A tryptophan in the first turn of a helix marks this site on a bacterial lyase, where a second tryptophan and a group of glutamates also face an 82-residue minibinder.

Target sequence: MIKLAHERRLLSTFGFLNAIIGGDVSLAGGASANDNLRRLIALMRDNEVANRDWATMLLSQQSIDTPEVREALLNAMSDMEEIVRAEALLGLAQRDPELALPWAIVALSGDSVSLPVFEAATLIADVALVEHIRPWIEASSGAWVDKFAREAMKACRSGKLTS

Starting binder sequence: MEDKINYGVADESLEMLGIKLELDSKEEYEEDFKDVVERFEKSKGKPMKRFYLRVLMARQDNYPEFATEEDYEKVEELLKEV

Here is the predicted structure of the unmutated complex.
Amino acid sequence: MIKLAHERRLLSTFGFLNAIIGGDVSLAGGASANDNLRRLIALMRDNEVANRDWATMLLSQQSIDTPEVREALLNAMSDMEEIVRAEALLGLAQRDPELALPWAIVALSGDSVSLPVFEAATLIADVALVEHIRPWIEASSGAWVDKFAREAMKACRSGKLTS
Amino acid sequence: MEDKINYGVADESLEMLGIKLELDSKEEYEEDFKDVVERFEKSKGKPMKRFYLRVLMARQDNYPEFATEEDYEKVEELLKEV
């Protein structure tokens, strides 16, 4: 793991996450990509919420779809922070809408919801979500959040986006 | 439900990027808006562009009194890029 020392000596967790954000550290296709990916996955279990949130968001939005990535996203569905669970849900929905469906129901049934949950619902596009989205539309919380909730409702009423 | 909506942006994530958590005036809003739009335009991929769009949308929903119609139109335009 020694060639990774330079990247790990950039090594503060903050430095590593920023390097991924800036495109200086690759999670796919590079010589160190597997080690970088595994370090990112480990950060999804870090003690600090910011690190878990960034790690989950960055992993979720990759196109990488392996059993290890799916397991990491599924584990993040148990995070105590709703925003982390929402990013993980979006990543699951991007990879496997049928797998994500029951988790989306749980997320929409909670006391709080974030935009990634509505984005995930749009990707899942399953009529089972309609009754769970409706209360959020009726609450009318803000122009942008209402737009995403209405897009999710439209997708779920049609039931057609994934096939 | 007003306090139950998140935009997918943790306060800690904003702090990591040097973006203010709260804006105290229309002038600060305008400066922040320009800064975040520039960050969007400089981003190399859709994941970070989407992150910055969430920041812009959160600002407009949290500070609607500062946002102009032109600001909303700008965010709609950027949304089409992702």

The structures are computed, and every effect described rests on a prediction of the interface, not on a measurement.

Initially, the binder's helices 3 and 4 surround that tryptophan, W144, while helices 1 and 3 meet the target's W54. The binder's N-terminal loop runs along the target's S112 to L115. Each candidate edits the parent sequence, the best design so far, which is replaced only when bettered.

In the K4D and D61E variant, predicted recognition of the target is poorer than in the parent sequence. The binder's D61, in helix 3, hydrogen-bonds to the backbone of the target's A143, W144 and V145, apparently capping that helix. The longer glutamate keeps the charge but loses these bonds. In the loop, D4 trades side-chain contact with the target's S112 for a backbone bond to D111.

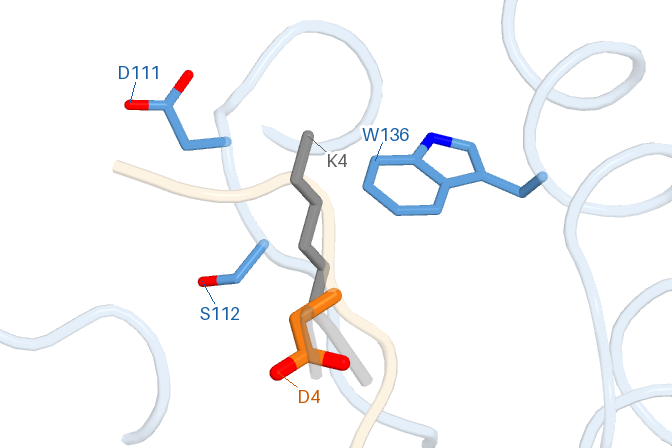
K4D near the target's D111, S112 and W136, with the old side chain gray, the new one orange and target residues blue. Each close-up shows one of several predicted models, with close polar atoms joined by dashes; a bond that most other predictions lack is treated as absent in the text.

P47Y with D61L makes predicted binding much weaker. In helix 3, Y47 lies against the target's Q61, as proline did. Leucine at binder position 61 cannot accept hydrogen bonds and only grazes the target's S141 and G142, so the missing cap is the likelier cause.

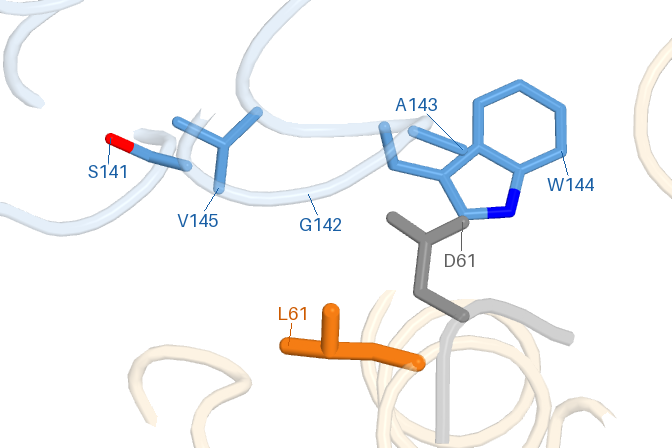
D61L beside the target's S141 to V145.

If the binder takes on E2S and M48F, its engagement with the target will likely be enhanced. Neither residue at loop position 2 holds a lasting contact. F48, in helix 3, meets the target's I21 and W54 as methionine did, and its rigid ring may fit this hydrophobic patch better. The binder's N6 also gains contact with the target's I83. Both edits enter the parent sequence.

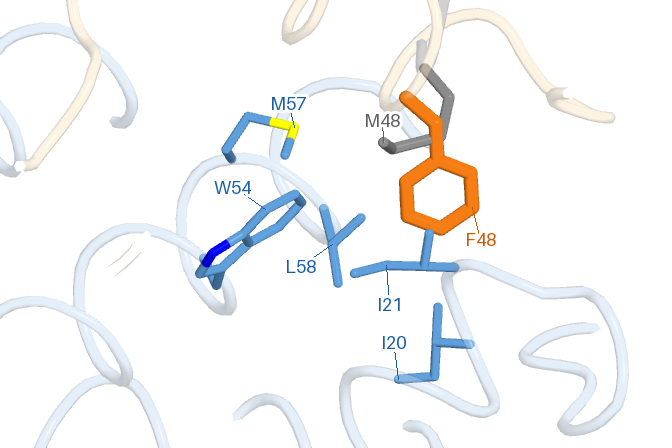
M48F among the target's I21, W54 and L58.

Relative to the parent sequence, D3R and K4L give a poorer predicted binder. R3 reaches the target's W136, which aspartate did not, and L4 retains lysine's contacts while adding a backbone bond to D111. The binder's N6 loses the target's I83, but the contacts offer no clear explanation.

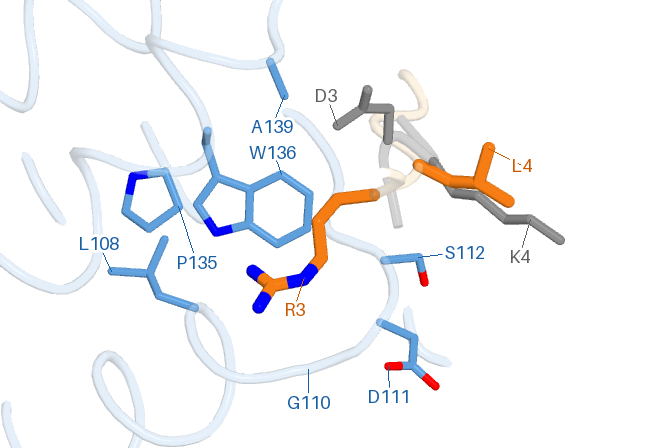
D3R and K4L near the target's D111, S112 and W136.

In the M1F and P47G variant, modelled recognition is poorer than in the parent sequence. F1 gives up methionine's contact with the target's W136. G47 loses proline's contact with the target's L58 and scarcely reaches Q61. Both changes uncover target surface, and glycine may also loosen helix 3.

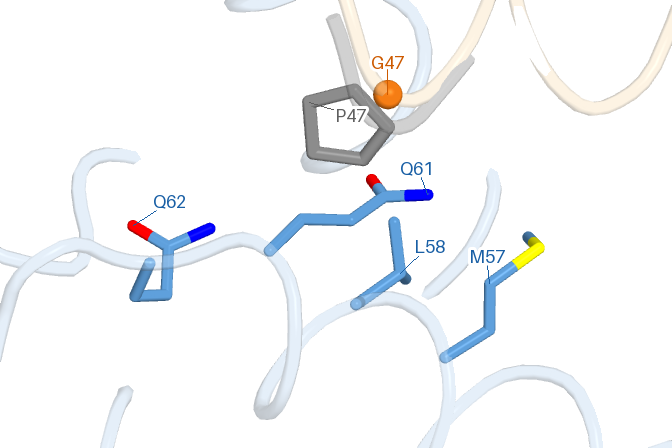
P47G beside the target's L58 and Q61.

S13V with P47N is expected to make binding much weaker. In helix 1, V13 touches the target's A50 and W54 but cannot form serine's hydrogen bond to W54. The polar N47 keeps the target's Q61 and loses L58. Either loss could contribute.

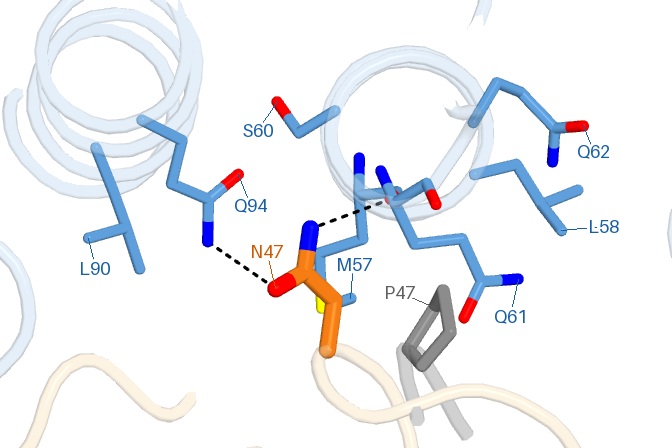
P47N near the target's L58, Q61 and Q62.

With I5R and S13Y, the binder's engagement will likely be impaired. The loop residue I5 nestles among the target's W136, S141 and V145, whereas charged R5 finds no stable partner in this largely hydrophobic pocket. Y13 spreads across the target's F14, A50 and W54, but the hydrogen bond to W54 disappears.

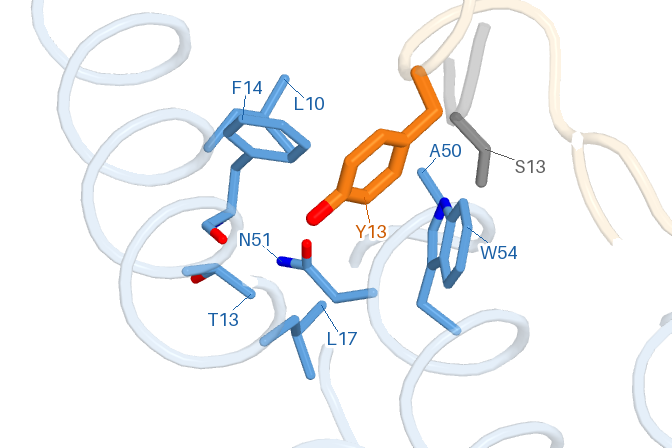
S13Y among the target's F14, A50 and W54.

Relative to the parent sequence, P47V and M57L make a better predicted binder. V47 keeps the target's L58 and Q61 and adds W54, suggesting that a compact, branched hydrophobe suits this spot. Further along helix 3, L57 preserves methionine's contacts with the target's W144 and F148 using a less flexible side chain. The binder's F48 also reaches the target's F14. The edits' separate shares are unknown, and both are carried forward.

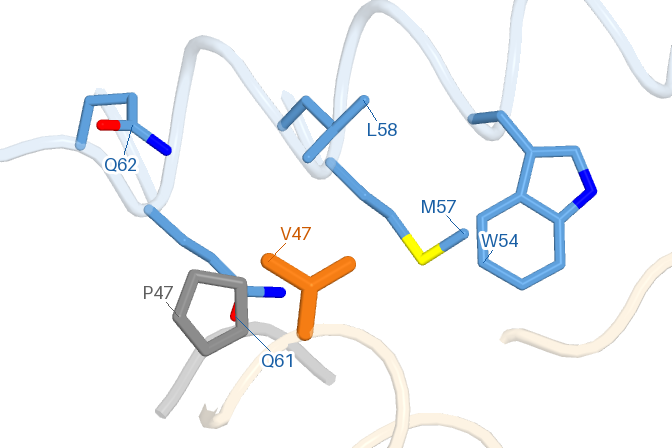
P47V beside the target's W54, L58 and Q61.

In the V9A and F51M variant, computed recognition is poorer than in the parent sequence. Loop position 9 is marginal with either residue. In helix 3, however, F51 rests against the target's W54, which methionine only brushes. New bonds from the binder's A10 and S13 to the target's D53 do not appear to make up for the lost aromatic contact.

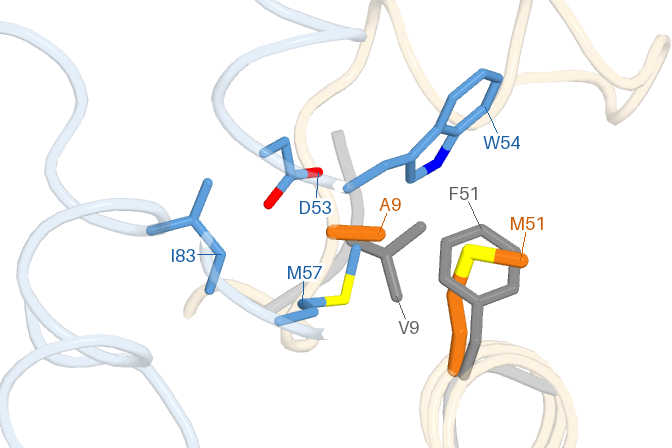
V9A and F51M near the target's D53, W54 and I83.

D61L with L79A makes predicted binding much weaker. No reliable binding arrangement emerges, so the new contacts cannot be read. The edits remove both the capping aspartate and a helix 4 leucine that covers the target's W144 and F148, plausibly undermining the same patch from two sides.

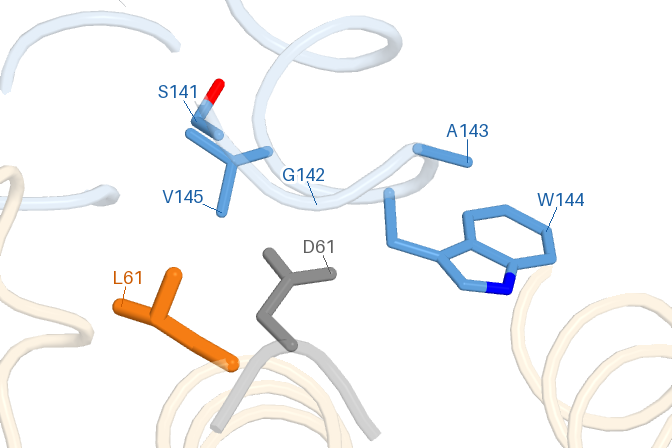
D61L with the target's G142, A143, W144 and V145.

If the binder takes on M16L and E76Y, its engagement will likely be roughly preserved. L16, in helix 1, meets the target's F14 just as methionine did. Y76, in helix 4, keeps glutamate's contact with the target's W144 and adds K147, while the binder's F48 loses F14. With no net gain, the parent sequence stays.

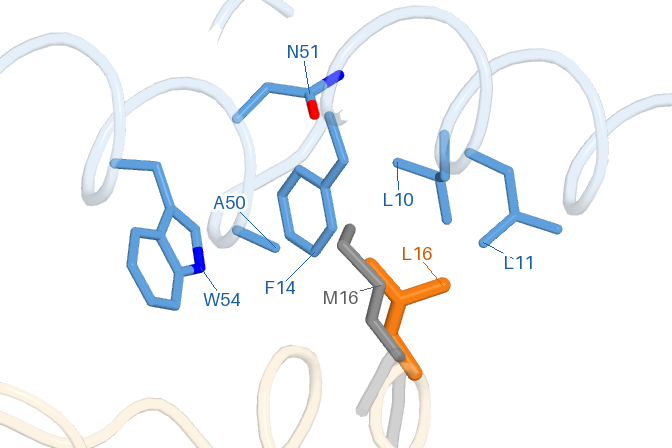
M16L near the target's L10, L11 and F14.

Relative to the parent sequence, L17I and E76Q yield a much poorer predicted binder. In helix 1, L17 bridges the target's F14 and W54, but isoleucine reaches only W54, and the binder's V47 loses that tryptophan. Q76 still touches the target's W144. Since uncharged tyrosine was tolerated at 76, altered branching at 17 seems a likelier cause than lost charge.

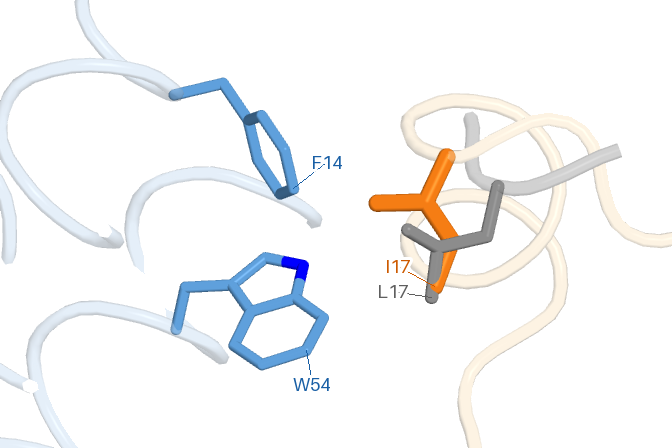
L17I beside the target's F14 and W54.

In the V47R and Y72D variant, predicted recognition is far poorer than in the parent sequence. R47 leaves the target's W54 and L58 for S60, Q61 and L90, with a hydrogen bond to Q94. D72, in helix 4, abandons tyrosine's contact with the target's W144. The binder shifts position, consistent with a weakened hold on both tryptophans.

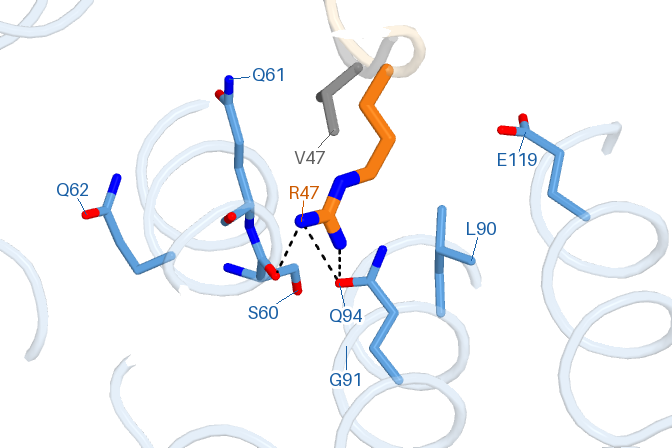
V47R near the target's Q61, L90 and Q94, with the old binder laid onto the new pose.

I5F with S13Y makes modelled binding much weaker. F5 retains the target's W136 and V145, loses S141 and extends to V113, F118, A139 and S140. Y13 hydrogen-bonds to the target's N51 instead of W54. Meanwhile the binder's V47 and F48 lose the target's W54 and F14, respectively, so the added bulk may disturb the fit elsewhere.

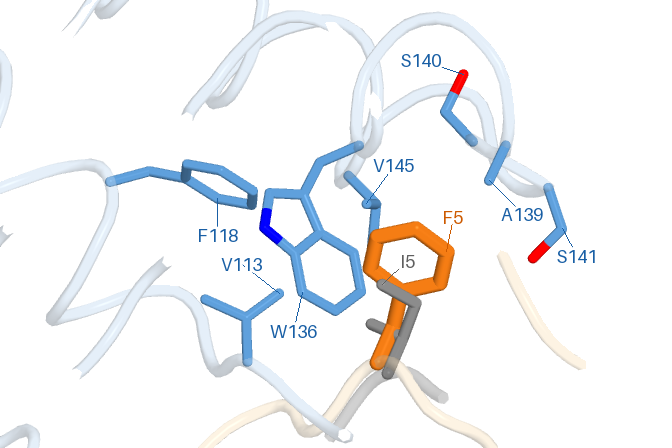
I5F among the target's F118, W136 and V145.

Given N6Y and V47R, the binder's engagement will likely be severely impaired. In the loop, N6 hydrogen-bonds to the target's E82 and S114. Tyrosine loses these bonds and moves to S112, though the backbone pairing with V113 and L115 survives. R47 again forsakes the target's W54 and L58, and its bond to Q94 seems a poor exchange.

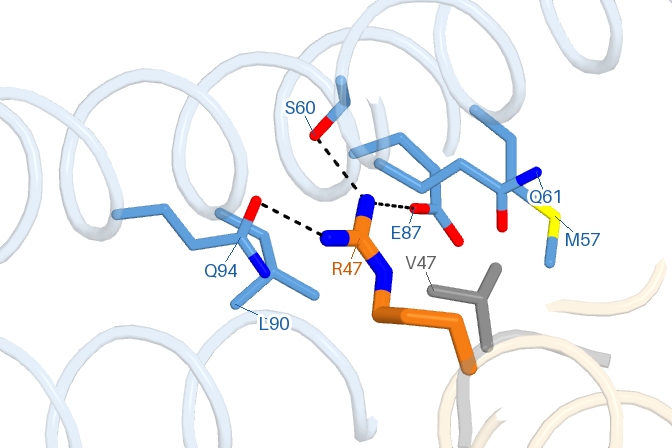
V47R near the target's Q61, L90 and Q94, with the old binder superposed on the new pose.

Relative to the parent sequence, I5L and E76D produce a much poorer predicted binder. L5 keeps the target's W136 and V145 but swaps S141 for F118. The shorter D76 hardly reaches the target's W144. Both edits conserve chemistry, which suggests that shape or reach matters, although neither is tested alone.

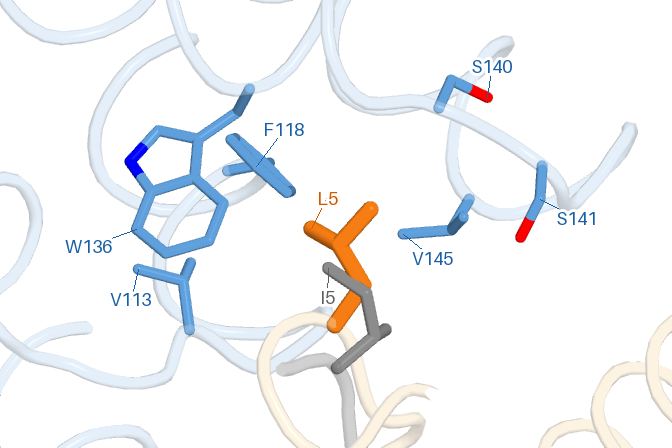
I5L among the target's F118, W136, S141 and V145.

In the R50Q and L57A variant, expected recognition is poorer than in the parent sequence. In helix 3, Q50 replaces arginine's salt bridge to the target's E119 with a hydrogen bond to Q61. A57 still touches the target's W144 but falls short of F148. Lost charge pairing and thinner hydrophobic cover could each account for the decline.

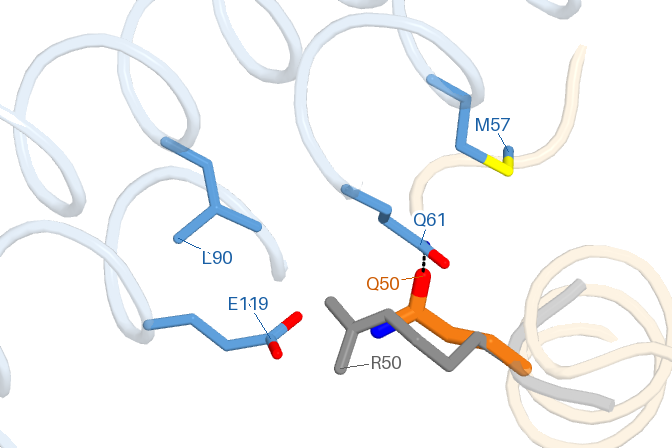
R50Q near the target's Q61 and E119.

The best design carries E2S, P47V, M48F and M57L, and is predicted to bind far better than the starting binder, with a confidently modelled interface.

Final binder sequence: MSDKINYGVADESLEMLGIKLELDSKEEYEEDFKDVVERFEKSKGKVFKRFYLRVLLARQDNYPEFATEEDYEKVEELLKEV

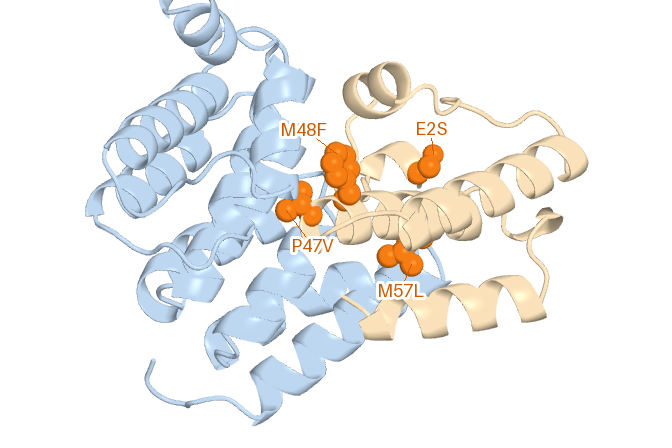
The final complex, with the target pale blue, the binder pale orange and side chains that differ from the start as orange spheres.

The predictions favor a binder that covers both of the target's main tryptophans, with the caveat that edits were made in pairs and individual roles are inferred. Around the target's W144 and F148, they favor leucines at binder positions 57 and 79, tyrosine at 72, a side chain long enough to reach at 76, and especially aspartate at 61 to cap the target helix. Around the target's W54 and F14, they favor valine at 47, phenylalanines at 48 and 51, leucine at 17 and a hydrogen-bonding serine at 13. In the binder's loop, I5 fits the pocket beside the target's W136, and N6 bonds to E82 and S114. Between the patches, the binder's R50 and R54 complement the target's E119, with R54 also reaching E87.

The changes to avoid are lengthening D61 or making it nonpolar, enlarging S13 or N6, reshaping I5 or L17, trimming the hydrophobes around the target's W144, and placing glycine or a polar or bulky residue at 47. Throughout, the predictions favor close fit and well-placed hydrogen bonds over simply touching more of the target.